The starting design was a 67-residue minibinder modelled against a CHAT domain-containing protein from Cyanophyceae. It lay with its first two helices, and the loop between them, on the target's surface. Every effect described here reflects how a predicted structure was rated, so structures and outcomes alike were computed, not measured.

Target: MKSSANQNPFSNPQKSIFGGNIKVGGNLTVGNITQSNNSATTNQPTSRTKNPTPKRTILILASSPIDQARLRLDKEAREIDEGLRRSQKREQFTLEQKWAVRPDDLRRALLDFHPQIVHFCGHGSGEKGLMLENNLGEAQLVPTDALAKLFKLFSDHGVECVVLNACYAEVQGEAISQHINYVVGMSDEISDDAAVKFALGFYDALGAGWSYKDAYDMGCNAIALEGIPEELTPVLKTRLI

Starting binder: RKVSPEEFERYARSFFESGIRYGFDDEEFRRLARMLVRDYARVNGLTEEQAEEALETALELIEELKQ

This is the structural model for those sequences.
């Protein structure tokens, strides 16, 4: 409802066009981040008689402005961490997190952590790509083709699963799935609650030793159990040989 | 932490300018605006009516930037 008689909203530099009774600022509390304690140890065989399951690194990448997506990302990361810590297979996972990811940071994180599971939280833009930030904090699109080629370079370097927990990321999921065996994307807009519930269900199942496909099914079920009508929004793409 | 209207406007402009650079169509701009406004509304605790007003303002900003 507007009553201004003589001002164009775009011509008043002292007042934001998004004005209202919105408080300025505040501090976010960054959630706990579980660091990798041990990558690999070359222990001499002692009394061990079985081959241990190799550890899998989950790399959470958040590409959103600090203030706008941090609350959801904090909750999503905490639910993943808590689920893993309670799981029977918790020793088989290491959780790494990178915040405010820029395009260069995406490559560096993959090189530095060599993850088996890449979990992306951010903004999808549909067919064109994913929106990240550049070094100046400005939006920067990573085109779908470039993103898929990045994961192609890592397809023989241990990446098993990519989760694109971002609205409208199904096109990126399809492109990445040409090179990565399991990719989850979102076919539509997904609410914050649904995105968090999907992640909770997905990683609870992984922490219990389930496959990526079954973990995907559990993630969709977690949305449905909350009565959120978005259980069909996550879509699993698998690579065909 | 809450995001000021001025902070959000600068942020939204950056995203919309990127969309213009990459040739977004009207539906792509609406999706982008909706996602940004949803984050803004969640962080600041906006009502549905306030979020709808923010969305209308974002769409007007996109039209201004196209010129």
């Amino acid at each position: 409802m507007k009553s201004s008689a003589n001002q164009n909203p775009f011509s008043n530099p002292q007042k934001s066009i998004f004005g209202g009774n919105i408080k300025v600022g505040g501090n976010l509390t960054v959630g706990n981040i579980t660091q990798s304690n041990n990558s690999a140890t070359t222990n001499q065989p002692t009394s061990r008689t079985k081959n241990p399951t190799p550890k899998r690194t989950i790399l959470i990448l958040a590409s959103s402005p600090i203030d706008q997506a941090r609350l959801r990302l904090d909750k999503e990361a905490r639910e993943i961490d808590e689920g893993l810590r309670r799981s029977q297979k918790r020793e088989q996972f290491t959780l790494e997190q990178k915040w405010a990811v820029r395009p260069d940071d995406l490559r560096r994180a993959l090189l530095d952590f060599h993850p088996q599971i890449v979990h992306f939280c951010g903004h999808g833009s549909g067919e064109k790509g994913l929106m990240l930030e550049n070094n100046l904090g400005e939006a920067q699109l990573v085109p779908t083709d470039a993103l898929a080629k990045l994961f192609k370079l890592f397809s023989d370097h241990g990446v098993e699963c990519v989760v694109l927990n971002a609205c409208y990321a199904e096109v990126q999921g399809e492109a990445i799935s040409q090179h990565i065996n399991y990719v989850v994307g979102m076919s539509d807009e997904i609410s914050d609650d649904a995105a968090v519930k999907f992640a909770l269900g997905f990683y609870d199942a992984l922490g219990a030793g389930w496959s990526y496909k079954d973990a995907y099914d559990m993630g969709c079920n977690a949305i449905a159990l909350e009565g959120i009508p978005e259980e069909l929004t996550p879509v699993l793409k698998t690579r065909l040989i | 932490r809450k995001v000021s209207p001025e902070e959000f406007e600068r942020y939204a402009r950056s995203f919309f300018e990127s969309g213009i650079r990459y040739g977004f169509d009207d539906e792509e701009f609406r999706r982008l605006a909706r996602m940004l406004v949803r984050d803004y509304a969640r962080v600041n605790g906006l009502t549905e009516e306030q979020a709808e007003e923010a969305l209308e303002t974002a769409l007007e900003l996109i039209e201004e930037l196209k010129q």

Binder residues F15, S18, Y22 and F24 covered a largely nonpolar patch formed by the target's M131, A139 and L141. The second helix made more polar contacts: binder E28 paired with target K128, while R38 and R42 faced the acidic E189 and D192. Each step below altered the best design up to that point, called the parent, and was compared with it. Changes always refer to the binder.

The first step was R1T+F24Y+R38W. R1 had formed a salt bridge with target D67, F24 had rested against S125, K128, M131 and L141, and R38 had paired with E189 and D192. The variant was predicted to bind worse and was dropped. It could not be placed reliably on the target. Losing two arginines that faced acids may have hurt, but the three changes could not be separated.

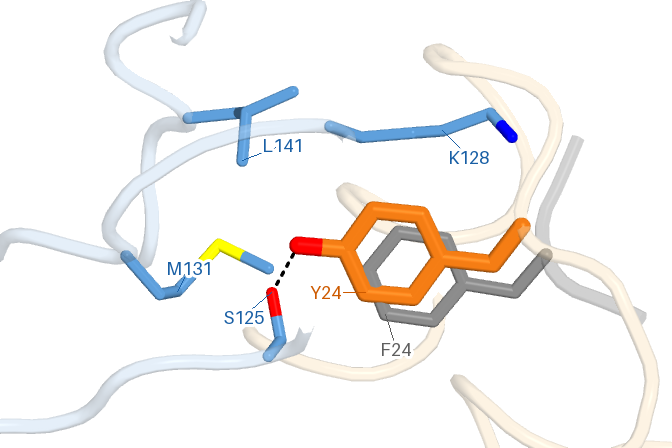
F24Y beside target S125, K128, M131 and L141, with the old side chain gray, the new one orange and target residues blue. The close-ups each come from a single predicted structure, whose polar contacts are dashed; the description keeps to bonds found in a majority of the models.

Next came Y22F+R38Y+E60D. Y22 had leaned on target L141, R38 held its salt bridges and a hydrogen bond to the I190 backbone, and E60 had no lasting contact. Predicted binding was worse, so the starting design remained the parent. No dependable arrangement emerged. Both steps so far had put an aromatic ring in place of R38, making its lost charge a suspect, though an unproven one.

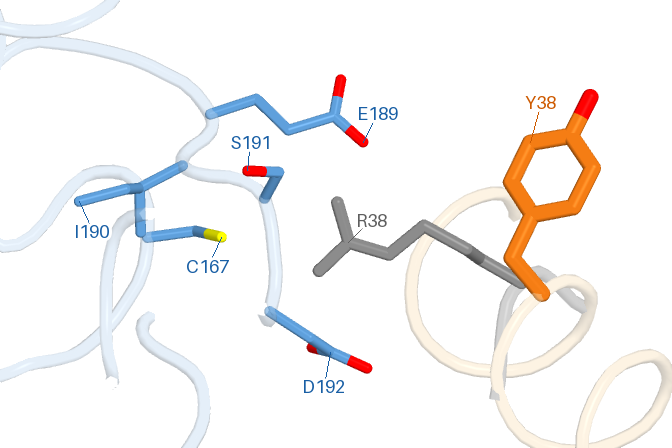
R38Y near target E189, I190 and D192.

Y11R replaced a first-helix tyrosine that had lain against target P65. This design was predicted to bind better and became the parent. R11 formed a salt bridge with target E133 and a hydrogen bond to H123, and binder F15 gained contact with E133 too. Arginine's long, positively charged side chain probably satisfied polar groups that the tyrosine had left unused.

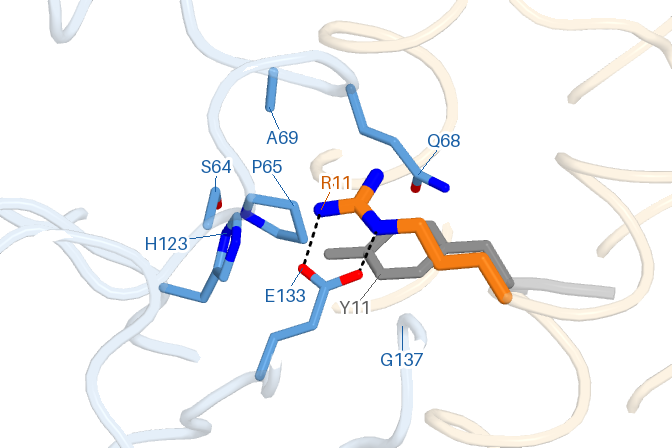
Y11R with target P65, H123 and E133.

V43L lengthened a second-helix side chain that had touched target Q68. Predicted binding was essentially unchanged, and valine stayed. The leucine reached D67 as well as Q68, but extra hydrocarbon against two polar residues apparently offered little. An added contact need not be a useful one.

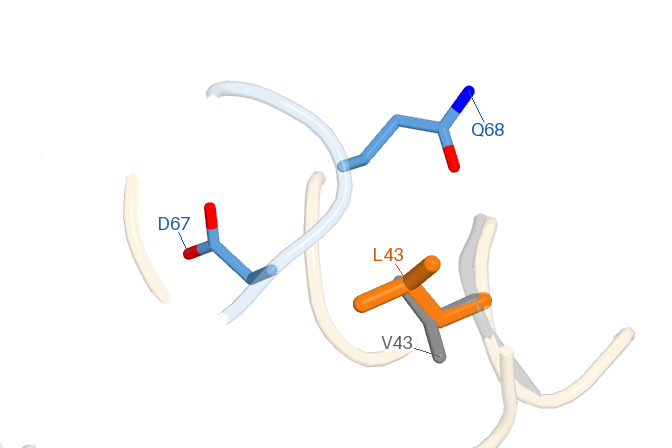
V43L beside target D67 and Q68.

E28K reversed the charge of the second-helix glutamate that paired with target K128. The variant was predicted to bind far worse and was set aside. Its position on the target was uncertain. Swapping an attractive pair for two neighboring lysines was the likely cause, even with the target's acidic E127 close by.

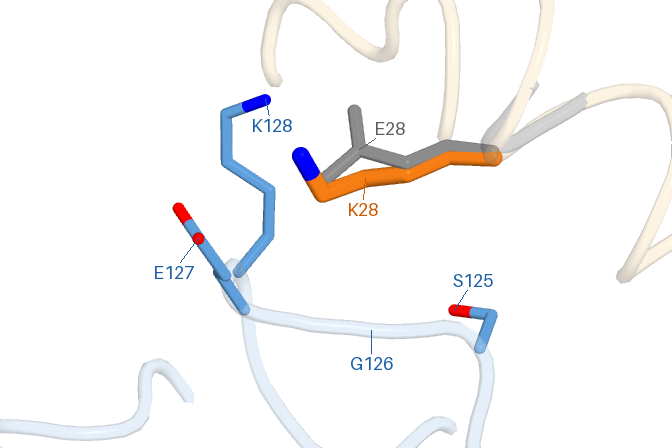
E28K near target E127 and K128.

D25F altered the loop between the first two helices, where the aspartate had only grazed target K128. The prediction was for far worse binding, and the parent stood. No trustworthy complex resulted, and so faint an original contact did not explain the loss. A bulky ring may have disturbed the turn, since small polar side chains often stabilize the start of a helix.

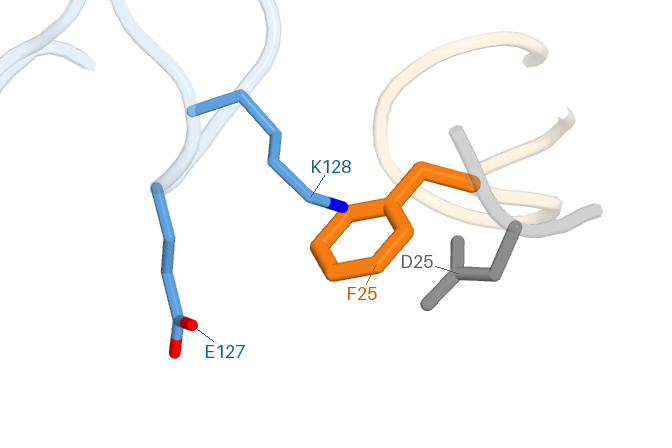
D25F near target E127 and K128.

The following step combined F15L+Y22S+M35E+R42E. F15 had contacted target H123, M131, E133 and A139, Y22 had touched L141, M35 had touched H123, and R42 had paired with D192. This combination was predicted to bind far worse and went no further. It found no clear placement. Two rings had left the nonpolar patch and two acids had arrived near an acidic region, so any of the four changes might have contributed.

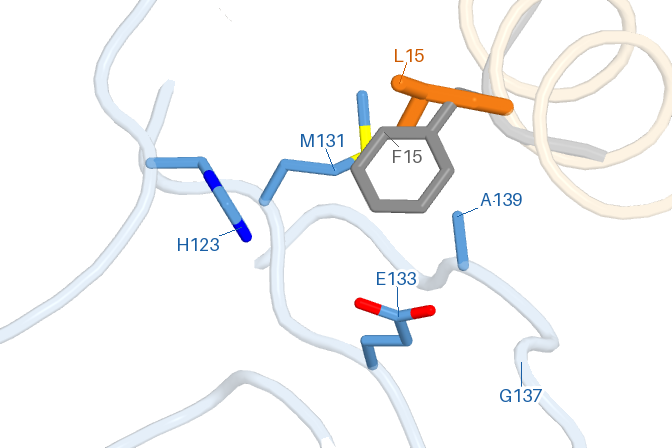
F15L among target H123, M131, E133 and A139.

D39K put a lysine in the second helix where an aspartate had sat against target A69. Far worse binding was predicted, so the aspartate was retained. The variant could not be docked with any certainty. Although the target's D192 was nearby, so was its R72, and a long, positive side chain may have been both crowded and repelled.

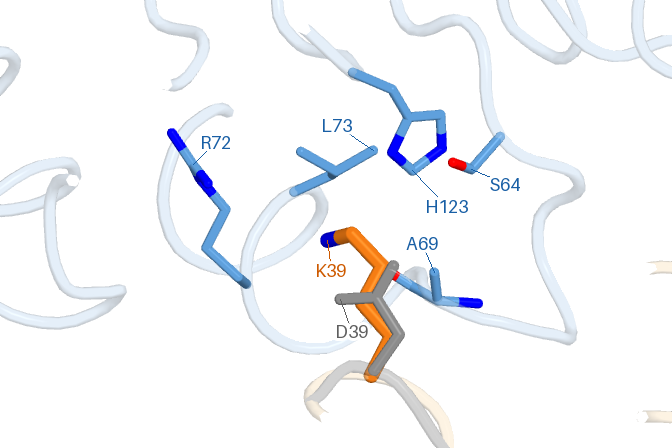
D39K near target A69, R72 and H123.

R11A cut back the arginine that engaged target E133 and H123. The variant was predicted to bind worse and was discarded. The binder moved, and A11 only brushed target P65 and I66. Binder F8 picked up I66, while F15 exchanged E133 for P65. Together with Y11R, this suggested that the gain had come from arginine's own interactions rather than simply from removing tyrosine.

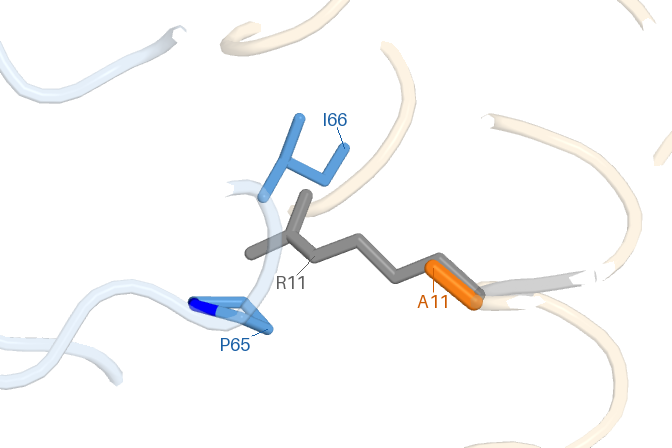
R11A beside target P65 and I66.

R42H replaced the second-helix arginine that lay along target D192 and formed a salt bridge with it. Predicted binding fell, and R42 was kept. The histidine touched target L71 instead. Shorter and usually uncharged, it presumably could not make up for the lost ion pair.

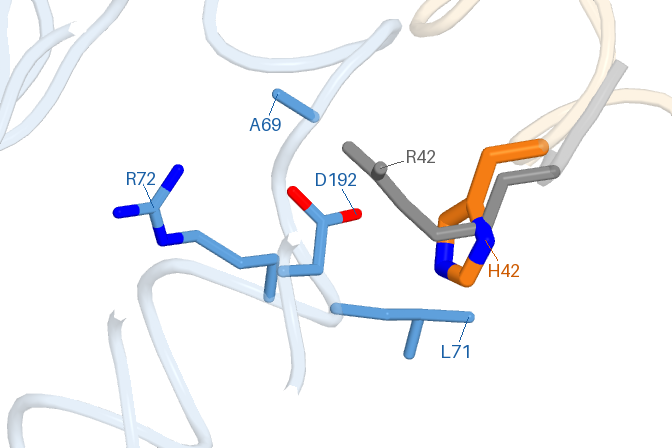
R42H with target L71, R72 and D192.

R31L concerned another second-helix arginine, this one resting on target Y168. The leucine variant was predicted to bind worse, leaving the parent in place. L31 still touched Y168, and binder S18 and M35 gained contacts with A139 and E189 respectively, so the contacts alone did not account for the result. Arginine's positive charge may have interacted with the aromatic ring in a way leucine could not.

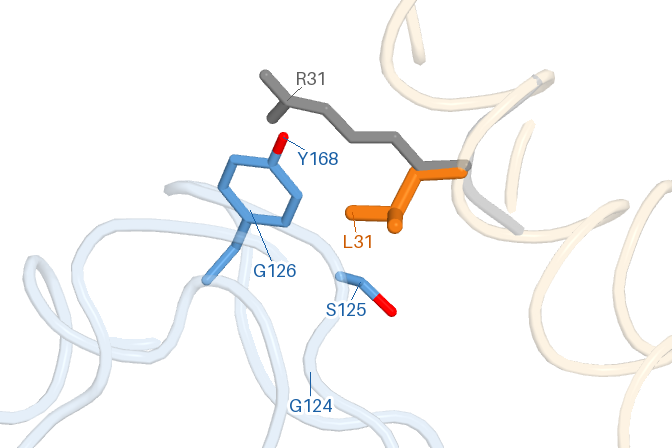
R31L beside target Y168.

M35Q exchanged a second-helix methionine, which had touched target H123, for a polar residue of similar length. Better binding was predicted, and Q35 was carried forward. It kept H123, reached C167 and made a hydrogen bond to the backbone of G124. Binder R38 settled closer against E189 but lost its salt bridge to D192. The amide probably helped by satisfying a backbone group that methionine could only cover.

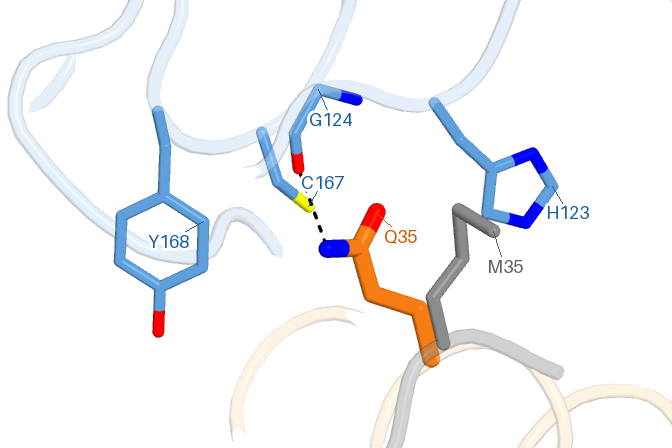
M35Q with target H123, G124 and C167.

F24Y was then tried alone, adding a hydroxyl to the loop ring that sat among target S125, K128, M131 and L141. It was predicted to bind far worse, and phenylalanine stayed. Y24 made a hydrogen bond to S125 and kept the other contacts, but the binder shifted. Perhaps the site was too snug to take the hydroxyl without displacing the rest of the interface. This change may also have contributed to the result of the first step.

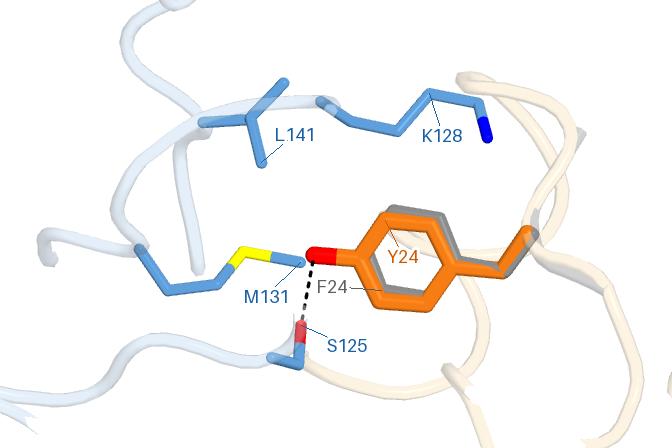
F24Y among target S125, K128, M131 and L141.

In S18V+D25T+V43I, the old serine had touched target M131, the aspartate had skimmed K128, and the valine, in this parent, had met D67 and L71. The trio was predicted to bind better and formed the new parent. V18 spanned M131, A139 and L141, although binder F24 lost its contact with M131. T25 remained marginal at K128, and I43 lay only lightly near I66, Q68 and A69. Better filling of the nonpolar patch by valine was a plausible explanation, but it was not tested separately.

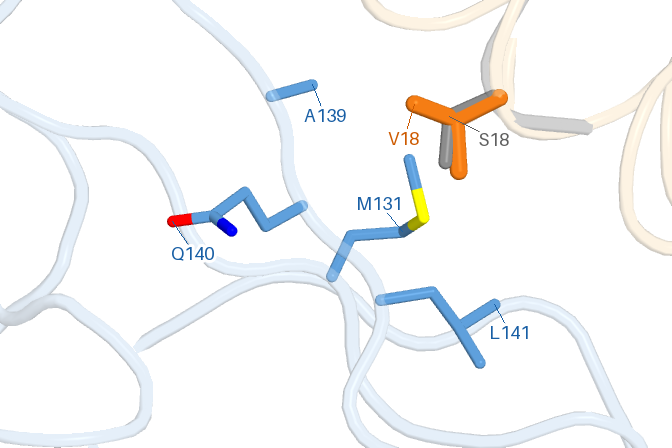
S18V against target M131, A139 and L141.

P5Q+R11F+V18Y+L61Y altered two residues without persistent target contacts, P5 and L61, and two in the interface. R11 had touched target I66 and paired with E133, and V18 had covered the nonpolar patch. Predicted binding dropped sharply, and none of the changes was kept. No reliable complex was obtained. The lost salt bridge and an oversized ring at position 18 were both reasonable suspects.

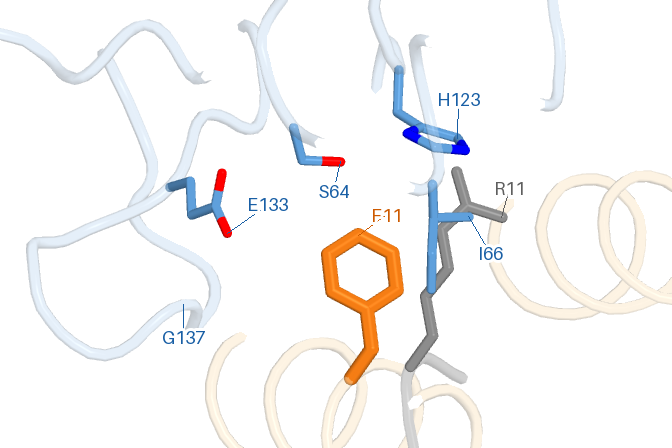
R11F near target I66, H123 and E133.

Then came E9D+R34A+R38Q+E64F. Neither E9 nor E64 had a stable partner, whereas R34 had hydrogen-bonded to target Y168, and R38 had engaged E189 and the I190 backbone. The variant was predicted to bind worse and was not adopted. The binder was repositioned, with Q38 against target V24 and D9 faintly touching target P9 and F10. A34 and F64 made no consistent contact. Removing both arginines may have freed the second helix from its usual site.

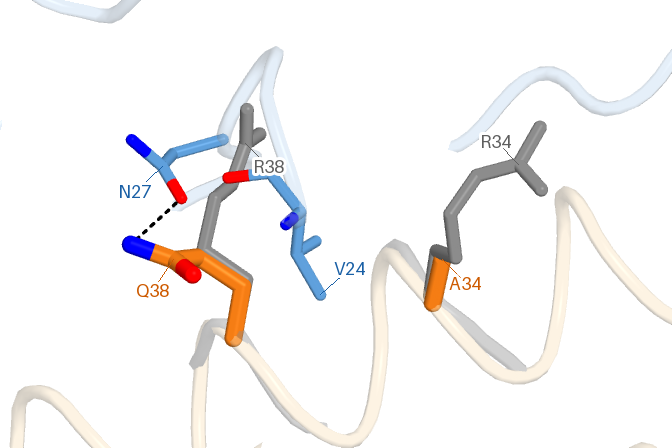
R38Q and R34A with target V24 and N27.

V3M+E17L+D39S+T57A followed. V3 had just reached target I66, E17 and T57 had no regular contacts, and D39 had sat close to the like-charged D192. This design was predicted to bind better and became the parent. In an adjusted orientation, S39 hydrogen-bonded to target D67, binder R11 gained a salt bridge to D67, and E7 gained one to R70. Against that, binder R1 approached the like-charged R70, and R10 lost a hydrogen bond to the L136 backbone. M3 only grazed I66 and R70, while L17 and A57 remained without partners. A small, neutral residue at 39 plausibly relieved repulsion without lysine's bulk, though the credit belonged to the group.

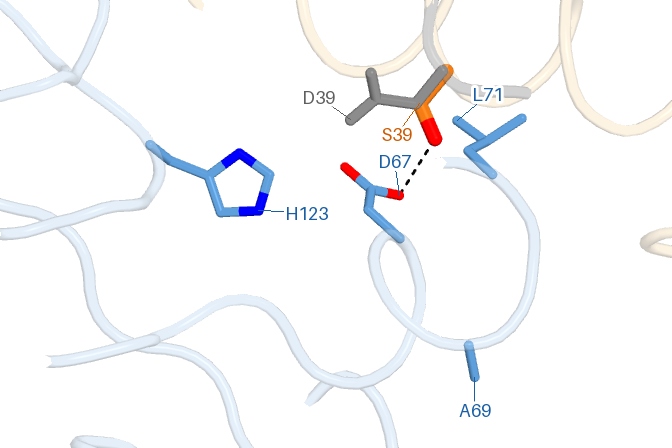
D39S with target D67, A69, L71 and H123.

M3F+R11L+R31Y replaced the methionine near target I66 and R70, the arginine bridging D67 and E133, and the arginine on Y168. Much worse binding was predicted, and the parent was retained. The variant had no well-defined placement. Both arginines had already proved sensitive to single changes, so their joint removal was a likely cause.

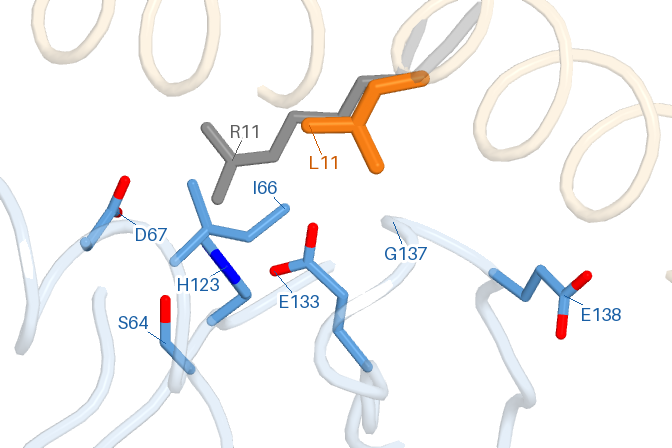
R11L near target I66, D67 and E133.

The best design overall therefore carried V3M+Y11R+E17L+S18V+D25T+M35Q+D39S+V43I+T57A. It was predicted to bind far better than the starting design, and its interface was modelled with confidence.

Final binder: RKMSPEEFERRARSFFLVGIRYGFTDEEFRRLARQLVRSYARINGLTEEQAEEALEAALELIEELKQ

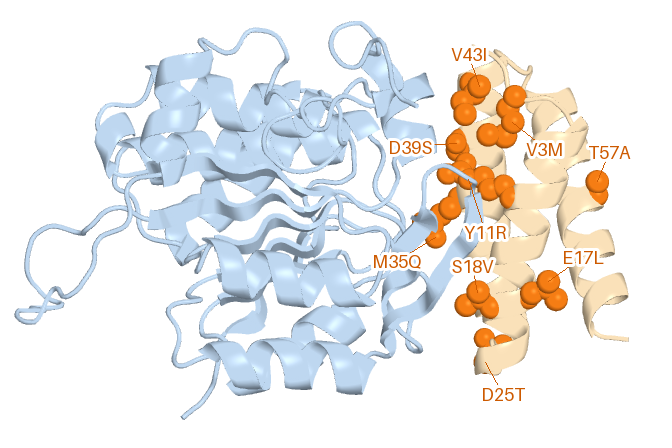
The whole final complex, with the target pale blue, the binder pale orange and side chains that differ from the start as orange spheres.

For this target, the predictions favored a closely fitted nonpolar center surrounded by matched polar groups. Binder F15, V18, Y22 and F24 covered the patch around target M131, A139 and L141, with position 24 preferring phenylalanine to tyrosine. Around it, single changes supported arginine at 11 for target E133, glutamate at 28 for K128, arginine at 31 for Y168, glutamine at 35 for the G124 backbone, and arginine at 42 for D192. Valine at 18, serine at 39 facing D67, and arginines at 34 and 38 facing Y168 and E189 also appeared suitable, but were only tested in combinations. Position 43 seemed tolerant of different branched, nonpolar side chains.

The predictions argued against lysine at 28 or 39, a bulky ring at 25, and replacing the interface arginines with uncharged residues. They favored polar groups that met a partner without upsetting the fit, as Q35 seemed to do and Y24, despite its new hydrogen bond, did not.